# Side-chain edits at an antibody–thioesterase interface

Target, a thioesterase from Alphaproteobacteria: MGKKKYKITKDLIDPNNHVGEDKYYNIGLKALWQMNKDSGMDKIFLEENIAPVTFNSEIKFFKEIFKNEYIEVSIDIYSVPNDLKKWERIIKIYNHKNELSAQINSKGAFFNLETRKIQKPSKKIIDMFKETDYANY

Starting antibody Fv: VH: EVQLVESGGGLVQPGGSLRLSCAASGFTLGENEISWVRQAPGKGLEWVASIHADAGDIDYADSVKGRFTISADTSKNTAYLQMNSLRAEDTAVYYCARVEMPSGAFALWGQGTLVTVSS VL: DIQMTQSPSSLSASVGDRVTITCRASQDIRSYLAWYQQKPGKAPKLLIYSASSLQSGVPSRFSGSGSGTDFTLTISSLQPEDFATYYCQQSWDEPYTFGQGTKVEIK

Predicted starting complex, target first:
Amino acid sequence: MGKKKYKITKDLIDPNNHVGEDKYYNIGLKALWQMNKDSGMDKIFLEENIAPVTFNSEIKFFKEIFKNEYIEVSIDIYSVPNDLKKWERIIKIYNHKNELSAQINSKGAFFNLETRKIQKPSKKIIDMFKETDYANY
Amino acid sequence: EVQLVESGGGLVQPGGSLRLSCAASGFTLGENEISWVRQAPGKGLEWVASIHADAGDIDYADSVKGRFTISADTSKNTAYLQMNSLRAEDTAVYYCARVEMPSGAFALWGQGTLVTVSS
Amino acid sequence: DIQMTQSPSSLSASVGDRVTITCRASQDIRSYLAWYQQKPGKAPKLLIYSASSLQSGVPSRFSGSGSGTDFTLTISSLQPEDFATYYCQQSWDEPYTFGQGTKVEIK
């Protein structure tokens, strides 16, 4: 489980002074992109012309999050049994009281940008996933 | 039982350095945003710097950027303000305070420590 | 940076008076405004947060109102212990800034 903490700033706040419905997804993806950058996974994806592509996402909202909170995002990515070209991702967002405030469940696959086909990740990518705390391969 | 205590103030010459401490008790410092706020003699309040140690989040006022460094030692439950290249304008009582979530107000203050920068 | 301007800079009042202090923000801060009381040699004390919410342990003669750019602190009946300097502070956008202060003095 990978974890990142963020301050809730004014750009995330809707007219009702809560984190906007759409901003939960943005927060989750920012955390994922930062984890990929920190692990070097972003560079390997670029080198091999492969990208994770999301088919669908489901978001559940449990609690409001307010400006000036420090929140925590946790991320787990799973391989699909017997189908390494697909993945599933769980993003959880916790408020400053450590209460689950939103959960985003996503499903997708790896897409080769050169061939424009879905394919399984290389052994190098799988080995790098095993070195991360957020990809459970 | 919840408190902040500043220490390390004193008299220093211009260009000198001083390190302030802000010891927290009754709560975990690293889980909270801690700010330094200063007040020059007979003047108003000025925010100086903030840290949230667990998030790795640090901010400075423009007036102190490059001269002051805020840090924390979570194992000692203490925040620090390293002040370098001190100027007469930095003469103030320095408070540490905890930022309340979600209001962003300061409900918990230390008693302050006086820094005097004088030839 | 958001500038916070208080009015008046100082005032003289008697015990029992209704006192009103205003604070104007240079841009919309919604309700992210706090009021503090400070006595000589002491740390500031939070009175009002979120523009109108009374901090625990603060007497009910203190009240806050306003939103957007214009805010008011009211003391409904001034008491001897209320002679102090009062500050507003915004927490909408960093750096969090304070007003210049309003000194309330005995007449």

The site comprised strand residues K5, Y6, K7, N68, E69 and Y70, helical residues K10 and D11, and loop residues T9, I13, N17, F66, K67 and H96. Target residues carry no prefix, whereas H: and L: mark the binder's heavy and light chains, each numbered sequentially.

All structures and binding changes came from computational modelling, and none was measured. Each mutant was built on and compared with the template, the best design up to that point.

## The heavy-chain loops around K7 and Y70

Predicted affinity after H:G56E and H:D57Y stood above that of the starting design. In CDR-H2, H:D57 had hydrogen-bonded to and rested against Y70, whereas the tyrosine lay against K7, where a ring may suit the lysine's aliphatic stem. H:56 made no stable contact in either form. Elsewhere, L:E94 gained a salt bridge to K67, while contacts from H:P102 to F66 and L:R30 to D14 disappeared. The effects of the two edits could not be separated, and both entered the template.

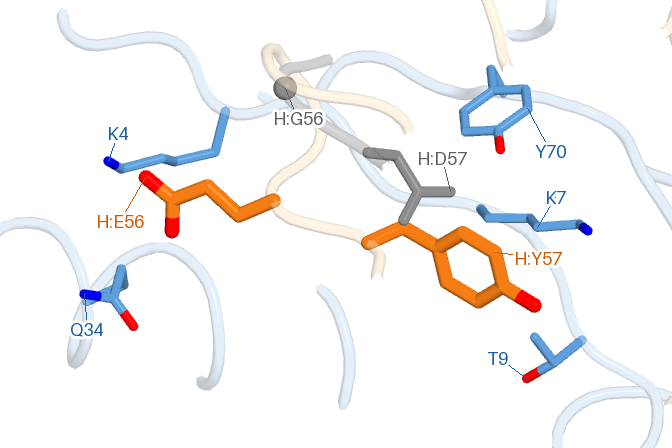
H:D57Y and H:G56E near K7, T9 and Y70, with old side chains in gray, new ones in orange and target residues in blue. Here and below, any dashes link polar atoms that lie close in one sampled model; only those that persist from model to model count as bonds in the text.

For H:Y57L with H:P102R, the prediction was much weaker binding. The tyrosine had covered K7, and the CDR-H3 proline had sat against N68 and H96, with a backbone hydrogen bond to N68. The mutant could not be placed reliably, so its contacts were unknown. Removing the proline may have loosened the loop. The template was retained.

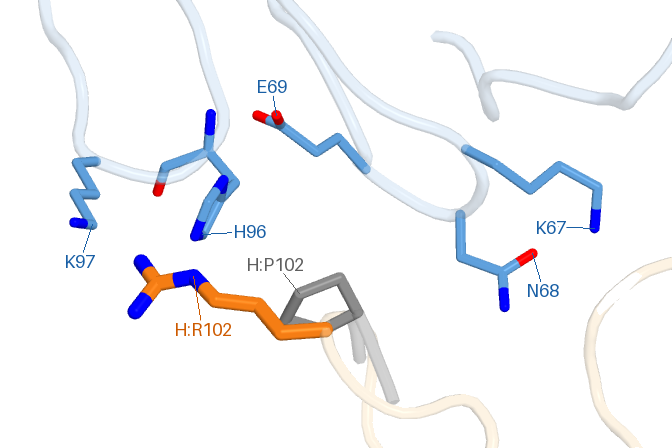
H:P102R superimposed on the template's pose, near N68, E69 and H96.

With H:M101E and L:W92Y in place, the modelled binder held the target about as before. The methionine had contacted N68 and Y70; the glutamate lay along E69, Y70 and H96 and hydrogen-bonded to the Y70 backbone. In CDR-L3, the tyrosine preserved the tryptophan's interactions with K67 and also reached K10. The added contacts brought no clear benefit, perhaps because desolvating a carboxylate offset them, and neither edit was kept.

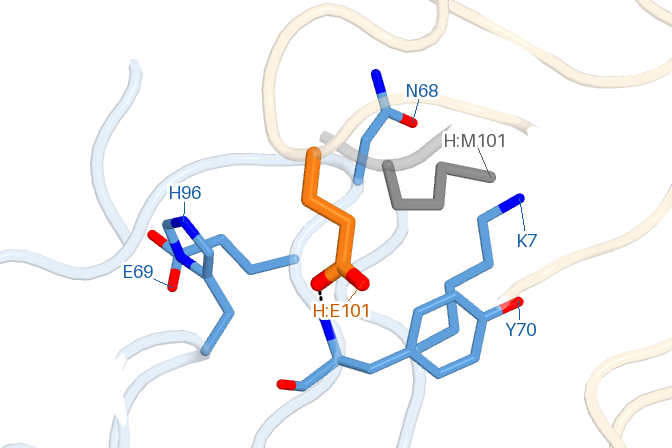
H:M101E beside N68, E69, Y70 and H96.

## The light chain and CDR-H3 around K67 and N68

When L:E94Y and L:Y96Q were made, the binder was predicted to bind far worse. In CDR-L3, L:E94 had formed salt bridges with K7 and K67, and L:Y96 had hydrogen-bonded to K7 and N68. No dependable pose emerged, but the edits removed a counter-charge to two lysines and shortened a hydrogen-bonding side chain, either of which could have mattered. Both were discarded.

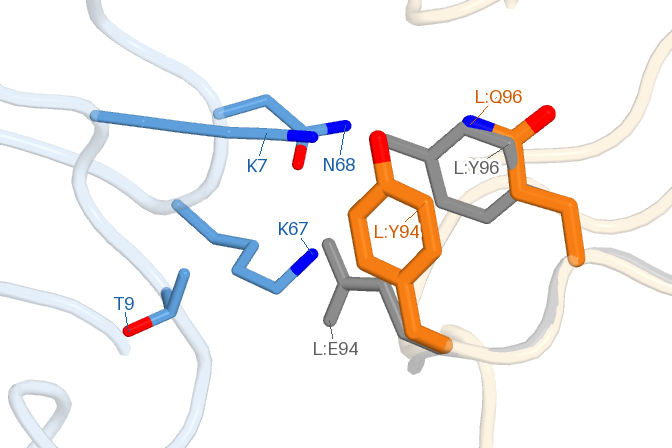
L:E94Y and L:Y96Q overlaid on the template's pose, with K7, T9, K67 and N68.

The mutant carrying L:Y32F and L:E94I lost much of its computed affinity. L:Y32, in CDR-L1, had lain against K67 and hydrogen-bonded to its backbone. Phenylalanine lacks the hydroxyl for that bond, and isoleucine cannot form the glutamate's salt bridges. Poorer polar pairing around K67 was thus plausible, although the new pose was too uncertain to show it. The template stayed unchanged.

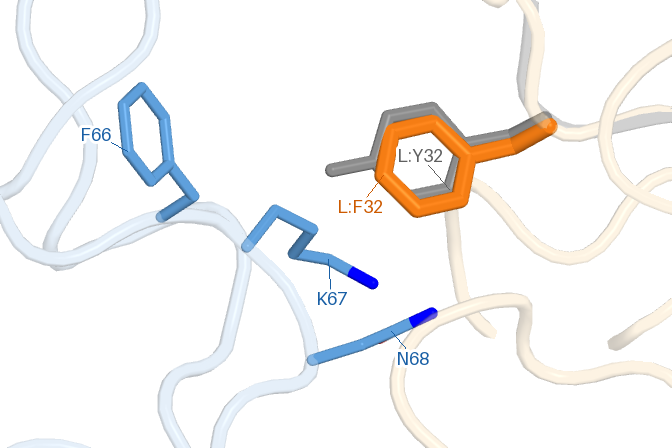
L:Y32F placed on the template's pose, next to F66, K67 and N68.

On introducing H:P102D and L:S91E, predicted binding went down. The aspartate only grazed K67, giving up the proline's contacts with N68 and H96. L:91 kept its backbone hydrogen bond to K67 but lost the one to N68, and the L:E94–K67 salt bridge also went. New hydrogen bonds from H:S103 to N68 and L:R30 to D14 apparently did not compensate. Simply adding acids near this lysine-rich surface was not enough, and the pair was dropped.

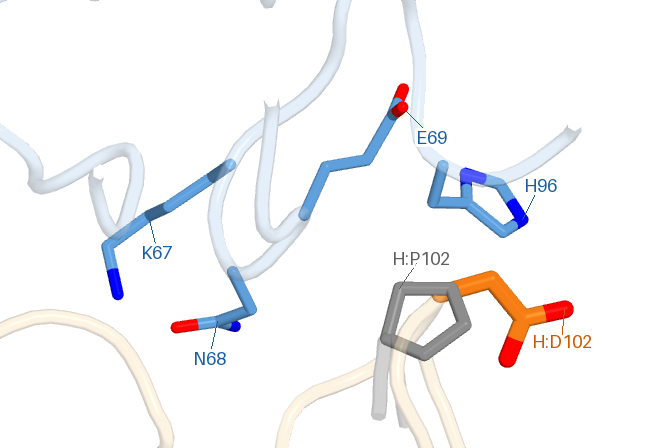
H:P102D among K67, N68, E69 and H96.

## The loops flanking Y70 and the lysines

Computed affinity after H:A55W and H:P102K fell far below that of the template. The CDR-H2 tryptophan retained the alanine's contacts with K5 and Y70 and extended to I71, E72 and H96. The lysine, however, lay against F66 instead of N68 and H96, while H:E33 lost its packing against Y70 and L:E94 its bridge to K67. All three mutants lacking H:P102 had now fared worse, suggesting a role for its rigid ring, although each carried a second edit. Neither edit was carried forward.

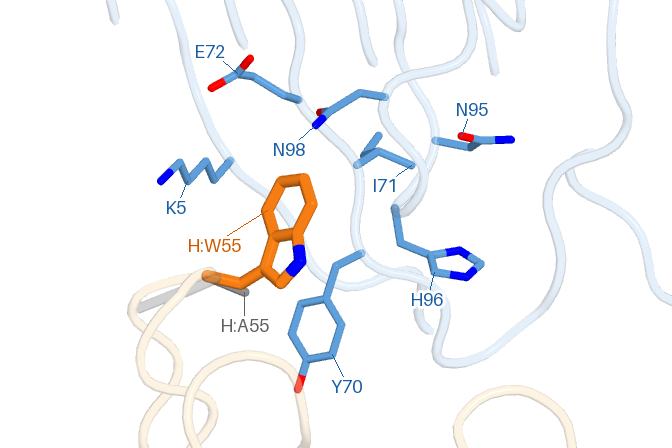
H:A55W near K5, Y70, I71, E72 and H96, with the previous binder superimposed on the new pose.

For H:E33M with L:R30S, the model indicated greatly weakened binding. H:E33, in CDR-H1, had joined two target residues, forming a salt bridge with K7 while hydrogen-bonding to and resting against Y70. L:R30, in CDR-L1, had hydrogen-bonded to N17. The mutant gave no trustworthy pose, but methionine lacks the charge and serine probably the reach to maintain these interactions. The template was kept.

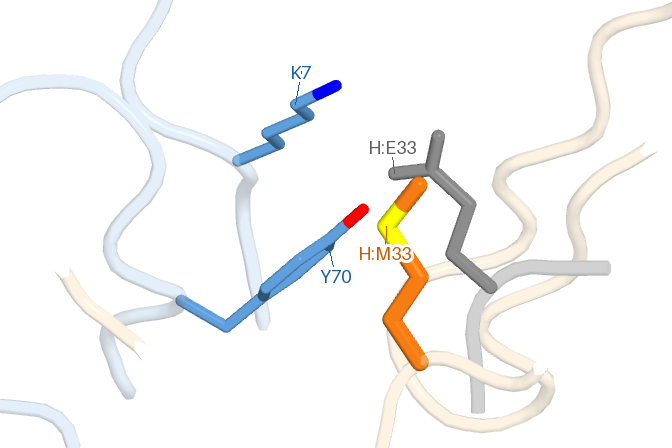
H:E33M with K7 and Y70.

Once H:H52F and L:E94T were introduced, the binder was expected to hold the target far more loosely. The CDR-H2 phenylalanine touched Y70, as the histidine had, and also K7, but H:E33 lost its hold on Y70. The threonine made no lasting contact in place of the glutamate's two salt bridges. Either the disturbance at Y70 or the missing charge could have been responsible, and both edits were set aside.

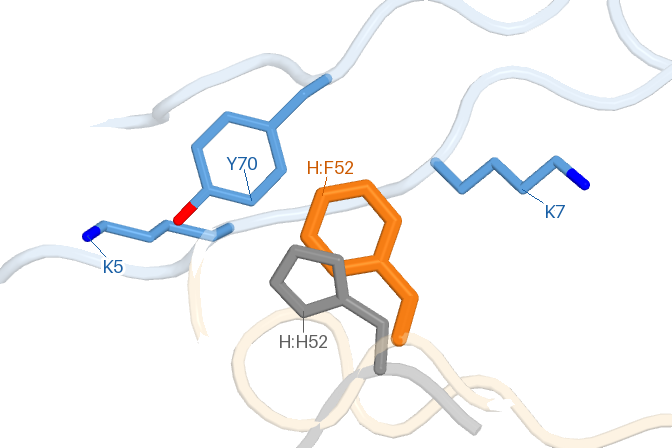
H:H52F beside K5, K7 and Y70.

When H:N32H and L:E94D were made, the binder was predicted to bind better. The contacts did not explain this. H:32, in CDR-H1, had no stable target contact before or after, and the shorter aspartate lost both salt bridges. H:P102 gained contact with E69, while L:Y96 lost its hydrogen bond to N68. Unlike tyrosine, isoleucine and threonine, aspartate preserved the negative charge at L:94, which may have mattered more than any particular bridge. Both edits joined the template.

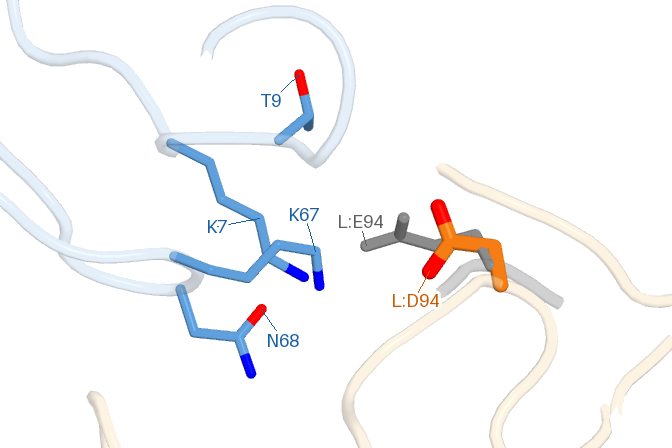
L:E94D with K7, T9, K67 and N68.

## The light-chain loops and their heavy-chain neighbours

The mutant combining H:D54P and L:Y96F lost predicted affinity. The CDR-H2 proline settled against K5, which the aspartate had only brushed. The phenylalanine, lacking a hydroxyl, lost the hydrogen bond to K7 and made only marginal contacts. CDR-H3 also packed differently, with H:M101 and H:P102 no longer resting on N68. The missing hydroxyl was a plausible but unisolated cause, and the template was retained.

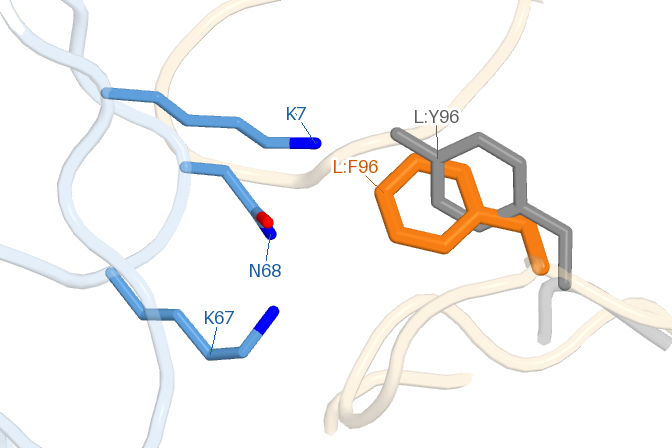
L:Y96F near K7, K67 and N68.

With L:Y32N and L:Y96R, modelled binding declined. The small asparagine scarcely reached K67 and N68, whereas the tyrosine had both covered and hydrogen-bonded to K67. The arginine replaced a hydrogen bond to K7 with a nearby positive charge, which was probably repulsive. CDR-H3 again lost its packing against N68. Neither edit was kept.

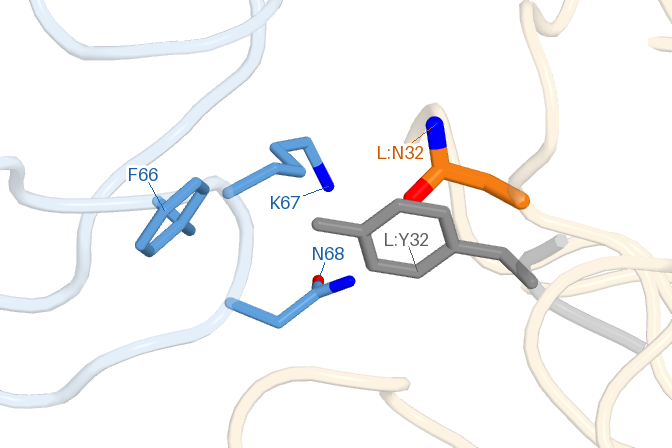
L:Y32N beside F66, K67 and N68.

Predicted affinity after H:H52F and L:R30Y stood far below that of the template. The phenylalanine still contacted Y70, but H:E33 and H:A55 no longer did. The tyrosine lay against N17 without the arginine's hydrogen bond. Both mutants containing H:H52F had lost the H:E33–Y70 interaction, suggesting that the histidine helped organize this patch. The template stayed as it was.

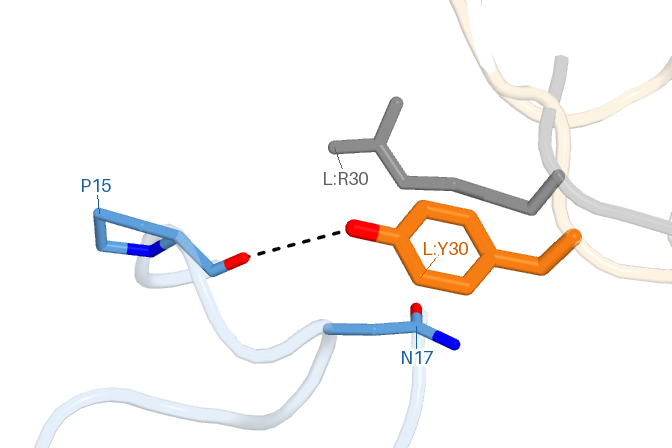
L:R30Y next to P15 and N17.

For H:M101Q with L:P95A, the prediction was improved binding. Glutamine, similar in length to methionine, kept the contacts with N68 and Y70, and L:95 made no persistent contact in either form. The differences appeared in neighbouring CDR-L3 residues: L:W92 reached I13, and L:D94 met T9 and hydrogen-bonded to the K10 backbone, while L:D93 lost its packing against K10. Removing the proline may have let this loop resettle, although the glutamine could also have contributed. Both edits were adopted.

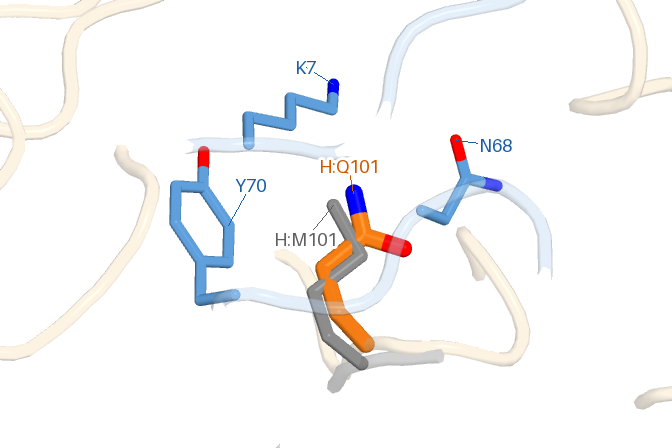
H:M101Q with K7, N68 and Y70.

## The whole interface

The best design overall combined H:N32H, H:G56E, H:D57Y, H:M101Q, L:E94D and L:P95A. Its interface was modelled with confidence, and it was predicted to bind far better than the starting Fv.

Final design: VH: EVQLVESGGGLVQPGGSLRLSCAASGFTLGEHEISWVRQAPGKGLEWVASIHADAEYIDYADSVKGRFTISADTSKNTAYLQMNSLRAEDTAVYYCARVEQPSGAFALWGQGTLVTVSS VL: DIQMTQSPSSLSASVGDRVTITCRASQDIRSYLAWYQQKPGKAPKLLIYSASSLQSGVPSRFSGSGSGTDFTLTISSLQPEDFATYYCQQSWDDAYTFGQGTKVEIK

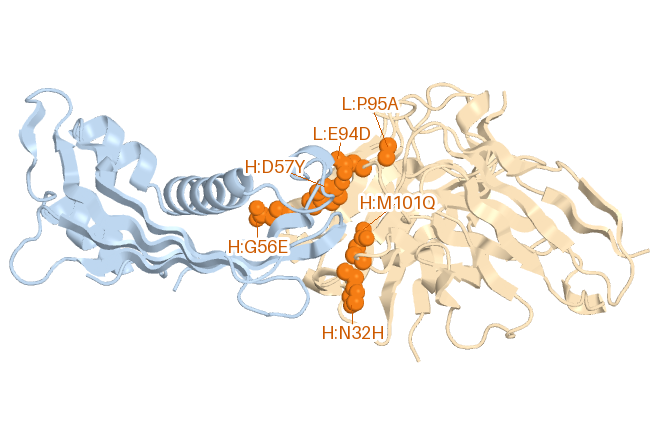
The final complex, with the target in pale blue, the binder in pale orange and side chains that differ from the start as orange spheres.

Because edits came in pairs, preferences at single positions remained inferences. Around K7 and Y70, the predictions favored an acid at H:33, histidine at H:52, and tyrosines at H:57 and L:96. Around K67 and N68, they favored tyrosine at L:32, proline at H:102, and backbone hydrogen bonds from L:S91 and L:W92. They also favored an acid at L:94, where the final aspartate paired with K67 despite lying near D11. L:D93 supplied a counter-charge to K10, and L:R30 a long hydrogen-bond donor to N17. H:101 tolerated long, unbranched side chains, with glutamine in the best design.

The predictions disfavored neutralizing H:33 or L:94, removing the hydroxyls at L:32 or L:96, placing a positive charge beside K7, and replacing H:H52 or H:P102. Overall, they favored preserving the polar partners of K7, K67 and Y70 over adding bulk or further contacts.